Interviewer: The target is transport and Golgi organization protein 1 homolog, from Polyodon spathula: LLKEARSWEEQYRELSEQMKTLQKSQKDSEDTIACKDNEIKVLSDCITELRQLETEAKCETVELQKGDAKSNEETQGKKNDAMKNKIKQMTDVSRIKTTLTIVEGERDRYKAKLLAEENSRHQLEGSLYICSC

The starting antibody Fv, numbered sequentially along each chain (H: heavy, L: light), is: VH: EVQLQESGPSLVKPSQTLSLTCSVTGDLFKLLGWSWIRKFPGNKLEYMGYIGLAGKTGYHPSLKSRISITRDTSKNQHYLQLSSVTTEDTATYYCANKQLTYWGEGTLVTVSA VL: DIVLTQSPATLSVTPGDSVSLSCRASQSIRPFLHWYQQKSHESPRLLIKYKNQLMSGIPSRFSGSGSGTDFTLSINSVETEDFGMYFCQQSQSRFPTFGGGTKLEIK

Predicted structure:
């Protein structure tokens, strides 16, 4: 009887420590997901801003192409500057999109981890209930 | 590697406009917008405002009537203007990216007669 | 505005000591708390982002913990290059705010 009581007490203590560890892991996963979601929002907003700027630059470039031919050198200079800015923006968008895909993958991995931790917590809750009874 | 450097006058008279330039070099794709921060005597840091990649700005309400942040993307520069300064605006001014991971060296601006 | 209260204001230690610096927020900022070091005549240096993510190149003796409103920066076995100012910063709100700082100085 005493050996059985000590065995159950040790088992309960071990399960309780596993539960504390799992709860901490769940909280860390939730915090990581929140960080990734914030990064995704920042990158998505930045892509939207760059796309808007690209649209405005396309309109400016079309106007320069339609403009009067009174100063060919001036018009060509503005056209070259607009093209240079567009190429830079397209490169920046591509780099940001690559980073966004990586961060989304990381967030999704932690979402899957959190789901698995929730299932493990439900199993531990059941085991702790049995041990307390 | 990204480098930011502030430049501008170190002494400004009261009631004048403080004007600073931030010059950025290196790989700029990690800079998702630009910010200005100042540190007062006594080590108090104050976030002043930002300018995004598309030129949209946000200013701290305590400065909104006096602050302007602008940029020149062809020069990789952004600018701070703070009007109607007083001695209370004496601080070290920093430029940084919006995420505050890259900071300039800072420039001390003293406001005195 | 979200107020960040750092304590202690000054911490005098001998190299080799282990220390903890506190940052408390006036409301929950989830994990959006960041730690900076600033030595004399230098710009702020980001040490830890999102409460506990150590930046590349920062020694492992630095670590962060906490959540919600209470956050801690820990330095295990302080080295002479660690003396200086430490600031916390929150990124929960549109305009970040900073703590008042903790000065880590040699005893």
């Amino acid at each position: 009887l005493l050996k059985e009581a000590r065995s159950w007490e040790e088992q309960y203590r071990e399960l309780s420590e596993q539960m504390k560890t799992l709860q901490k892991s769940q909280k860390d996963s939730e915090d990581t997901i929140a960080c990734k979601d914030n990064e995704i929002k920042v990158l998505s907003d930045c892509i939207t801003e760059l796309r808007q700027l690209e649209t405005e630059a396309k309109c400016e470039t079309v106007e320069l192409q339609k403009g009067d031919a009174k100063s060919n050198e001036e018009t060509q200079g503005k056209k070259n500057d607009a093209m240079k800015n567009k190429i830079k923006q397209m490169t920046d968008v591509s780099r940001i999109k690559t980073t966004l895909t990586i961060v989304e993958g990381e967030r999704d991995r932690y979402k899957a981890k959190l789901l698995a931790e929730e299932n493990s917590r439900h199993q531990l809750e059941g085991s702790l209930y049995i041990c307390s009874c | 590697e990204v480098q930011l450097q502030e430049s501008g006058p170190s002494l400004v008279k009261p009631s004048q406009t403080l004007s600073l330039t931030c010059s950025v070099t290196g790989d700029l794709f990690k800079l998702l917008g630009w910010s200005w921060i100042r540190k007062f005597p006594g080590n108090k840091l104050e976030y002043m405002g930002y300018i995004g990649l598309a030129g949209k700005t946000g200013y701290h309400p305590s400065l909104k009537s006096r602050i302007s942040i602008t940029r020149d993307t062809s020069k990789n520069q952004h600018y701070l203007q703070l009007s109607s300064v007083t001695t209370e605006d004496t601080a070290t001014y920093y430029c940084a990216n919006k995420q505050l991971t890259y900071w300039g060296e800072g420039t001390l601006v003293t406001v005195s007669a | 505005d979200i107020v960040l209260t750092q304590s202690p204001a000054t911490l005098s230690v001998t190299p080799g000591d282990s220390v903890s610096l506190s940052c408390r927020a006036s409301q929950s900022i989830r994990p959006f708390l960041h730690w900076y070091q600033q030595k004399s005549h230098e710009s702020p240096r980001l040490l830890i982002k999102y409460k506990n993510q150590l930046m590349s190149g920062i020694p492992s003796r630095f670590s962060g913990s906490g959540s919600g409103t209470d956050f801690t920066l820990s330095i295990n076995s302080v080295e002479t290059e660690d003396f200086g100012m430490y600031f916390c910063q929150q990124s929960q709100s549109r305009f970040p705010t900073f703590g008042g700082g903790t000065k880590l100085e040699i005893k």

Designer: Every structure and every change in binding here is computed, not measured.

Interviewer: We begin with H:L53M/H:K56F. H:L53 lies against target C46 and L50, with a backbone hydrogen bond to E49, while H:K56 has no stable contact. My colleague expects this variant to bind more poorly than the starting design. Is that so?

Designer: No, predicted binding is comparable, so the start remains the incumbent. The methionine keeps target C46 and reaches D92 and I96, while the phenylalanine rests on E49. These gains may simply offset the lost L50 contact and hydrogen bond.

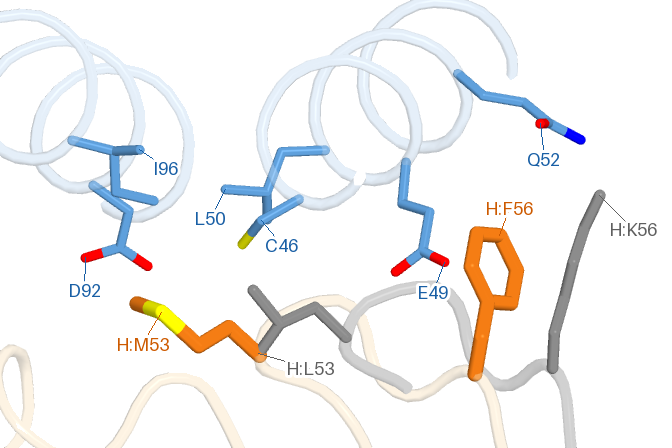
H:L53M/H:K56F near target C46, E49, D92 and I96, with old side chains gray, new ones orange and target residues blue. In every panel, a dashed line is a polar contact in that particular model; a bond that most other predictions lack is treated as absent in the text.

Interviewer: In H:D27S/L:F32A, the aspartate forms a salt bridge with target R95, and the phenylalanine sits against A34 and N38. Does the pair hurt binding?

Designer: Yes, predicted binding falls sharply, and no reliable pose emerges. Losing either the charge pair or the aromatic surface could be responsible.

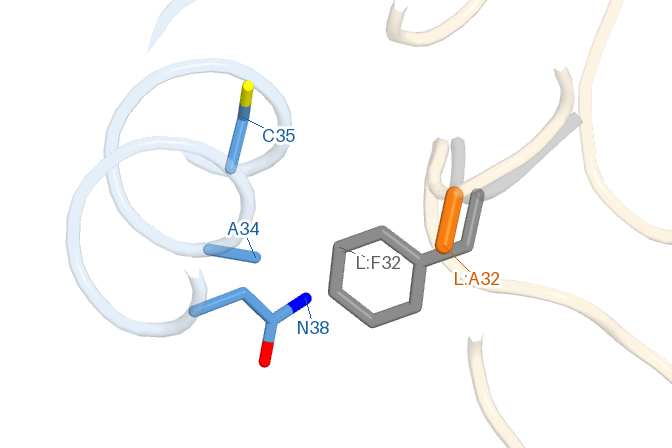
L:F32A beside target A34, C35 and N38.

Interviewer: Does H:L32F/L:P31S tend to improve or spoil binding? The leucine touches target C46 and I96, and the proline touches D31 and C35.

Designer: It is predicted to spoil it badly, leaving the placement uncertain. Phenylalanine may crowd the target's helices, or serine may loosen a loop that proline stiffens.

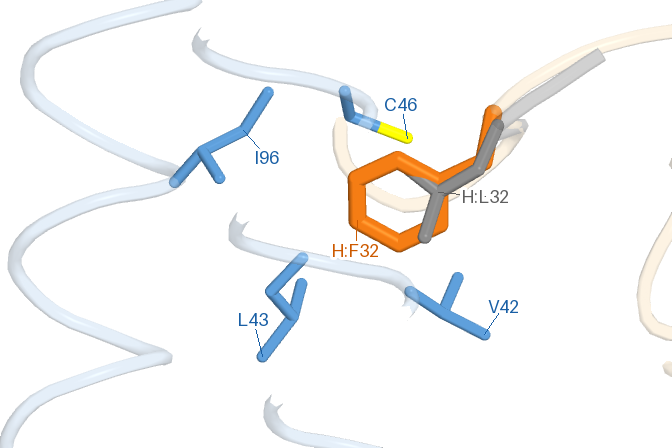
H:L32F among target V42, L43, C46 and I96.

Interviewer: If we swap in H:D27I alone, replacing the partner of target R95, does the binder hold on any differently?

Designer: Yes, it is predicted to lose much of its hold, with no dependable pose. Isoleucine cannot pair with arginine, and its branched, nonpolar side chain may also suit this CDR-H1 position poorly.

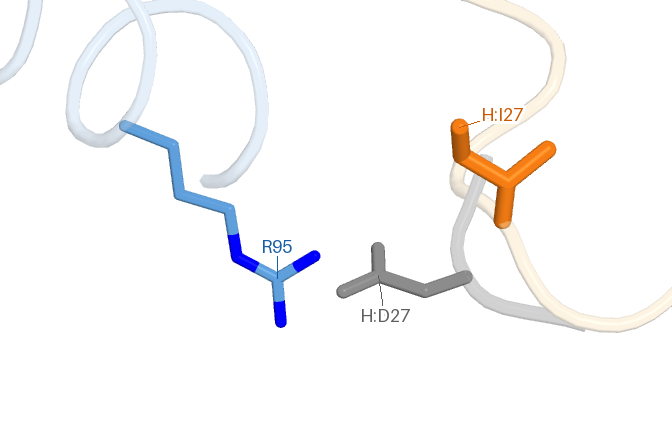
H:D27I laid onto the earlier design's pose, with target R95.

Interviewer: Take L:Y50N/L:F95P. The CDR-L2 tyrosine rests on target C35, and the CDR-L3 phenylalanine makes no lasting contact. Does the variant hold on as well as before?

Designer: Yes, and even better in the prediction, so it becomes the incumbent. The asparagine still meets target C35, the proline stays off the target, and L:K51 gains a salt bridge to D28. The smaller side chain might let CDR-L2 settle closer, or proline might steady CDR-L3; the round cannot separate them.

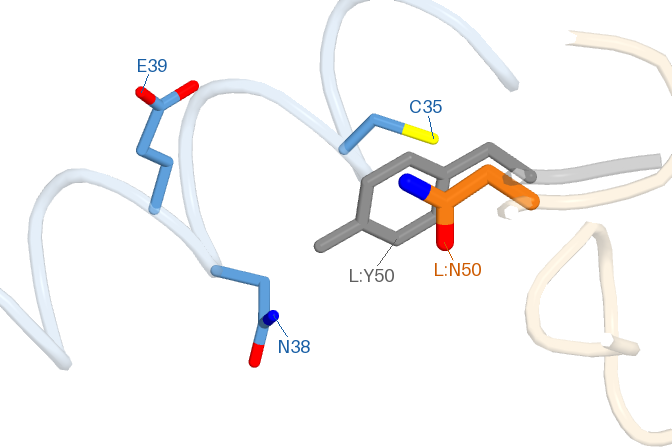
L:Y50N near target C35, N38 and E39.

Interviewer: Next is H:L32N, where the leucine now touches only target C46. Is it true, as my colleague thinks, that it binds more poorly than the incumbent?

Designer: No, it is predicted to bind more strongly, and we carry it forward. The asparagine keeps target C46, while H:A54 gains Q52 and L:P31 gains A34. With new contacts on both chains, I infer that removing the leucine lets the whole Fv seat a little differently.

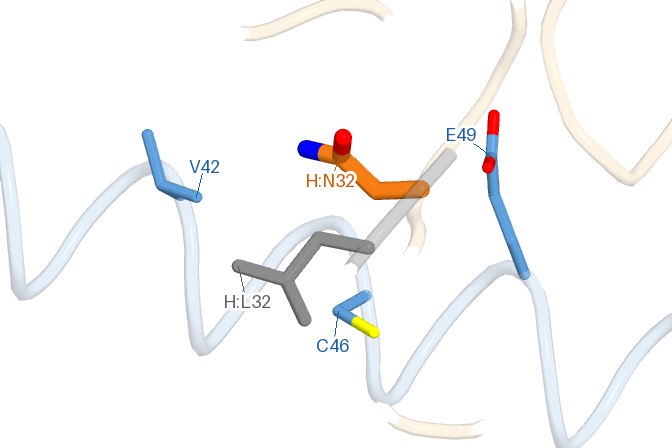
H:L32N with target V42, C46 and E49.

Interviewer: Does H:D27N/L:R30S hurt binding? In this incumbent H:D27 has no stable target contact, and L:R30 only grazes target D31 and A34.

Designer: Yes, predicted binding drops. H:N27 makes no lasting contact, and L:S30 brushes target D31. L:F32 loses its contact with C35, and L:K51 its packing on D31. That suggests a loosened light-chain grip, though either substitution could be behind it.

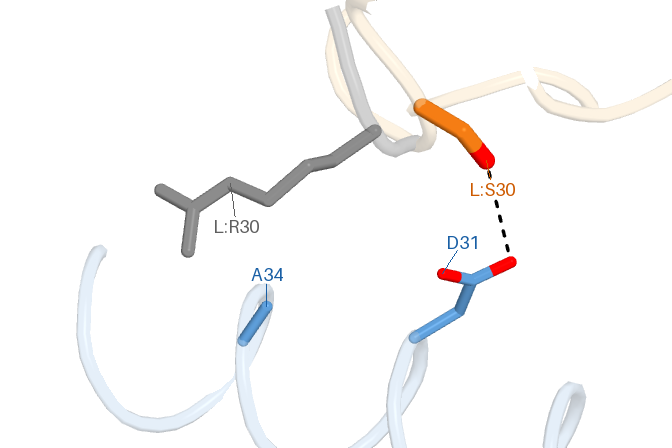
L:R30S beside target D31 and A34.

Interviewer: Consider H:F29S/H:L53G/L:P31S. H:F29 lies on target D92 and R95, H:L53 on E49 and L50 with its backbone bond to E49, and L:P31 on D31, A34 and C35. Does this improve or spoil binding?

Designer: It spoils predicted binding severely, and no convincing pose remains. Three nonpolar side chains shrink or vanish together, probably stripping away too much contact surface.

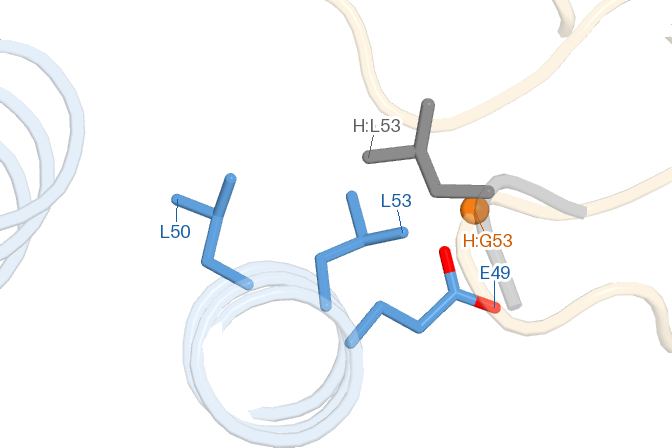
H:L53G laid onto the earlier design's pose, with target E49, L50 and L53.

Interviewer: Suppose we swap in H:D27E/L:P31L/L:F32V. The aspartate is off the target, the proline covers target D31, A34 and C35, and the phenylalanine covers A34, C35 and N38. Is the hold any different?

Designer: Yes, the predicted hold is far weaker, and the binder cannot be placed with confidence. The light-chain pair stays nonpolar, so its shape may matter, although the longer acid at H:27 could also contribute.

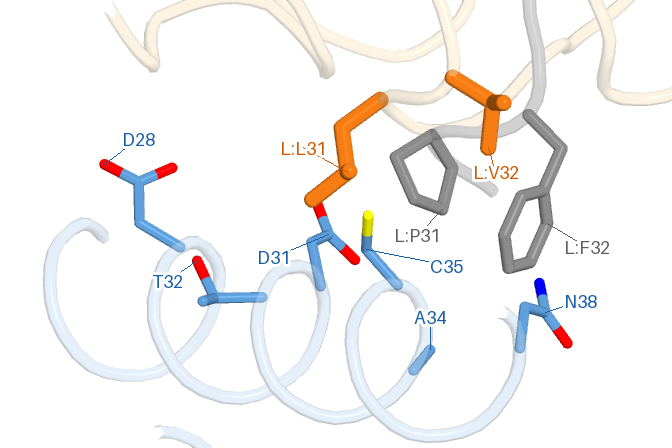
L:P31L/L:F32V along target D31, A34, C35 and N38.

Interviewer: With H:F29N/L:F32Y/L:N50D, we change the residue on target D92 and R95, the one on A34, C35 and N38, and another on C35. Does it still hold on as well?

Designer: No, it is predicted to hold far less well, without a trustworthy pose. One ring disappears, another gains a hydroxyl, and a negative charge arrives near an acidic stretch of target. Any of these might be costly.

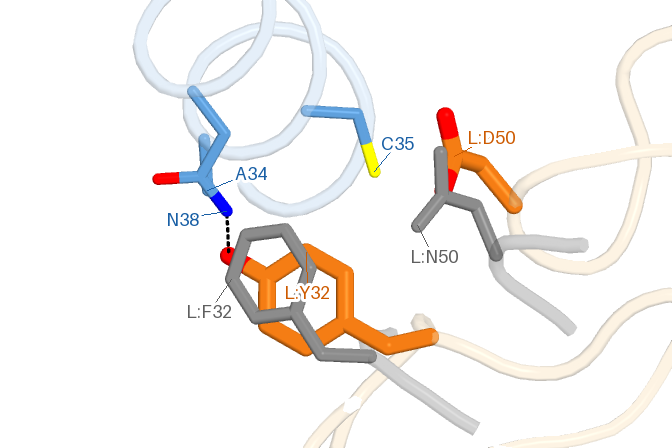
L:F32Y/L:N50D near target A34, C35 and N38.

Interviewer: In H:N32D/H:L53E/L:F32Y, the old residues touch target C46, then E49 and L50, then A34, C35 and N38. My colleague expects poorer binding than the incumbent's. What is your opinion?

Designer: The prediction agrees, by a wide margin, and offers no settled pose. Two new carboxylates near target D45 and E49 plausibly meet repulsion, but the tyrosine remains a suspect too.

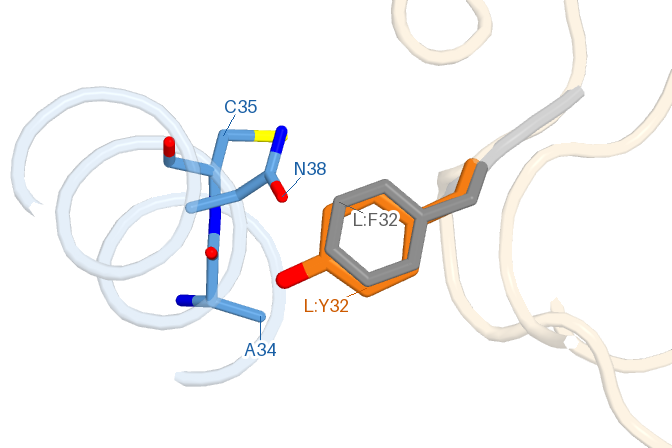
L:F32Y laid onto the earlier design's pose, with target A34, C35 and N38.

Interviewer: H:K56R replaces a CDR-H2 lysine that has no stable contact. Does it hurt?

Designer: No, predicted binding is essentially unchanged, and the incumbent stays. The arginine just skims target Q52, and H:F29 picks up I96. Since phenylalanine also passed here in the opening pair, this looks like a tolerant edge position.

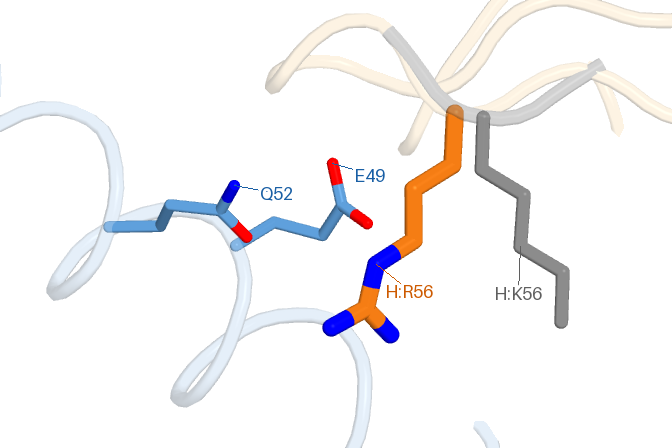
H:K56R near target E49 and Q52.

Interviewer: Would H:N32G/H:W34L improve or spoil binding? The asparagine touches target C46, and the tryptophan has no regular target contact.

Designer: Neither, by the prediction, so we keep the incumbent. Neither new residue holds a contact. As the C46 contact can go without evident cost, the earlier gain at H:32 may owe more to shedding leucine than to asparagine itself.

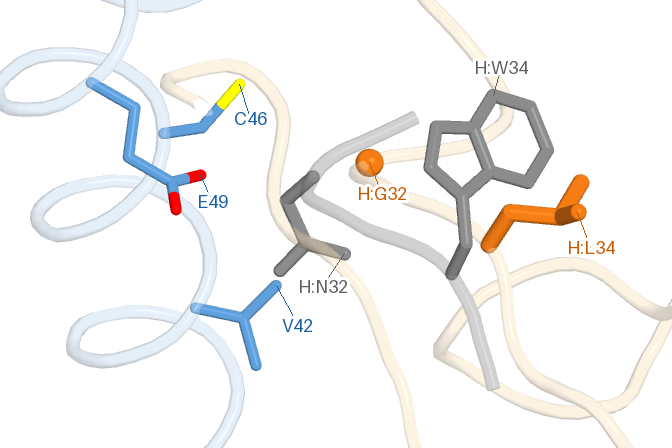
H:N32G/H:W34L with target V42, C46 and E49.

Interviewer: What if we swap in H:A54S/L:F32T/L:N50V? The alanine touches target E49 and Q52, the phenylalanine A34, C35 and N38, and the asparagine C35. Does the hold change?

Designer: Yes, the predicted hold weakens greatly, and the pose is unresolved. Threonine probably cannot cover what the ring did, though the other two substitutions may share the blame.

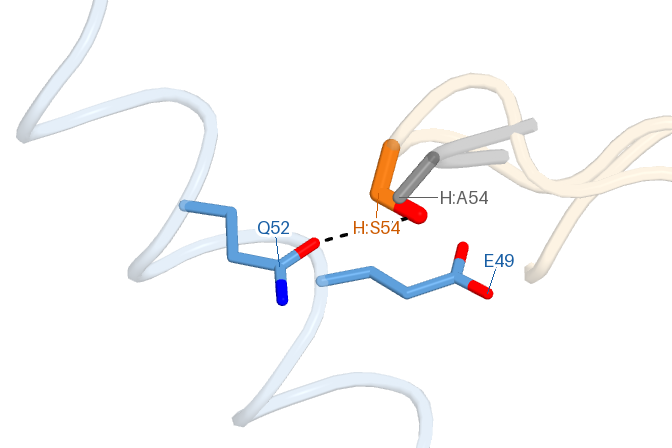
H:A54S beside target E49 and Q52.

Interviewer: Now take H:K30M/H:G52Y/L:R30G. H:K30 has no stable contact, H:G52 hardly reaches target E49, and L:R30 grazes D31 and A34. Does the variant hold on as well as before?

Designer: Yes, and it is predicted to hold better, making it the incumbent. H:M30 meets target L43, and H:Y52 lies along D45 and E49, hydrogen bonding to D45. L:G30 has no lasting contact. H:F29 also gains I96, and H:A54 a backbone hydrogen bond to E49. The added heavy-chain surface is a likely reason, but no substitution is tested alone.

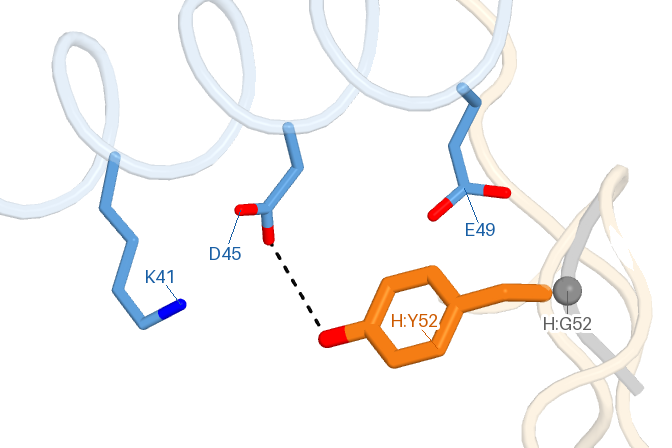
H:G52Y with target K41, D45 and E49.

Interviewer: Which design is best overall?

Designer: That one, carrying H:K30M/H:L32N/H:G52Y/L:R30G/L:Y50N/L:F95P. Its predicted binding is far better than the start's, with moderate confidence in the interface. Its sequence is: VH: EVQLQESGPSLVKPSQTLSLTCSVTGDLFMLNGWSWIRKFPGNKLEYMGYIYLAGKTGYHPSLKSRISITRDTSKNQHYLQLSSVTTEDTATYYCANKQLTYWGEGTLVTVSA VL: DIVLTQSPATLSVTPGDSVSLSCRASQSIGPFLHWYQQKSHESPRLLIKNKNQLMSGIPSRFSGSGSGTDFTLSINSVETEDFGMYFCQQSQSRPPTFGGGTKLEIK

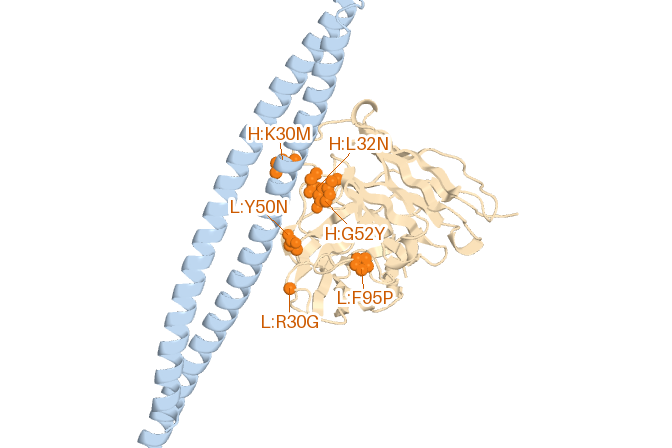
The whole final complex, target pale blue and binder pale orange, with side chains that differ from the start as orange spheres.

Interviewer: What does this target want from a binder?

Designer: The predictions favor nonpolar packing along its helices, with a few well-placed polar partners. On the heavy chain, that means an aromatic H:F29 on target D92, R95 and I96, methionine at H:30 on L43, and something small at H:32, where asparagine beats leucine. Tyrosine at H:52 offers both a ring and a hydroxyl to target D45. H:L53 and H:A54 bond to E49 through the backbone, and framework H:R71 pairs with E56.

On the light chain, they favor L:P31 and L:F32 over the target patch from D31 to N38, asparagine at L:50 on C35, and a positive L:K51 opposite D31. Every variant altering L:P31 or L:F32 fares far worse, although always alongside other substitutions.

They disfavor isoleucine at H:27, and aspartate is the safest choice there even without a lasting salt bridge. More tentatively, they argue against shrinking the main nonpolar contacts or adding negative charge facing this acidic surface.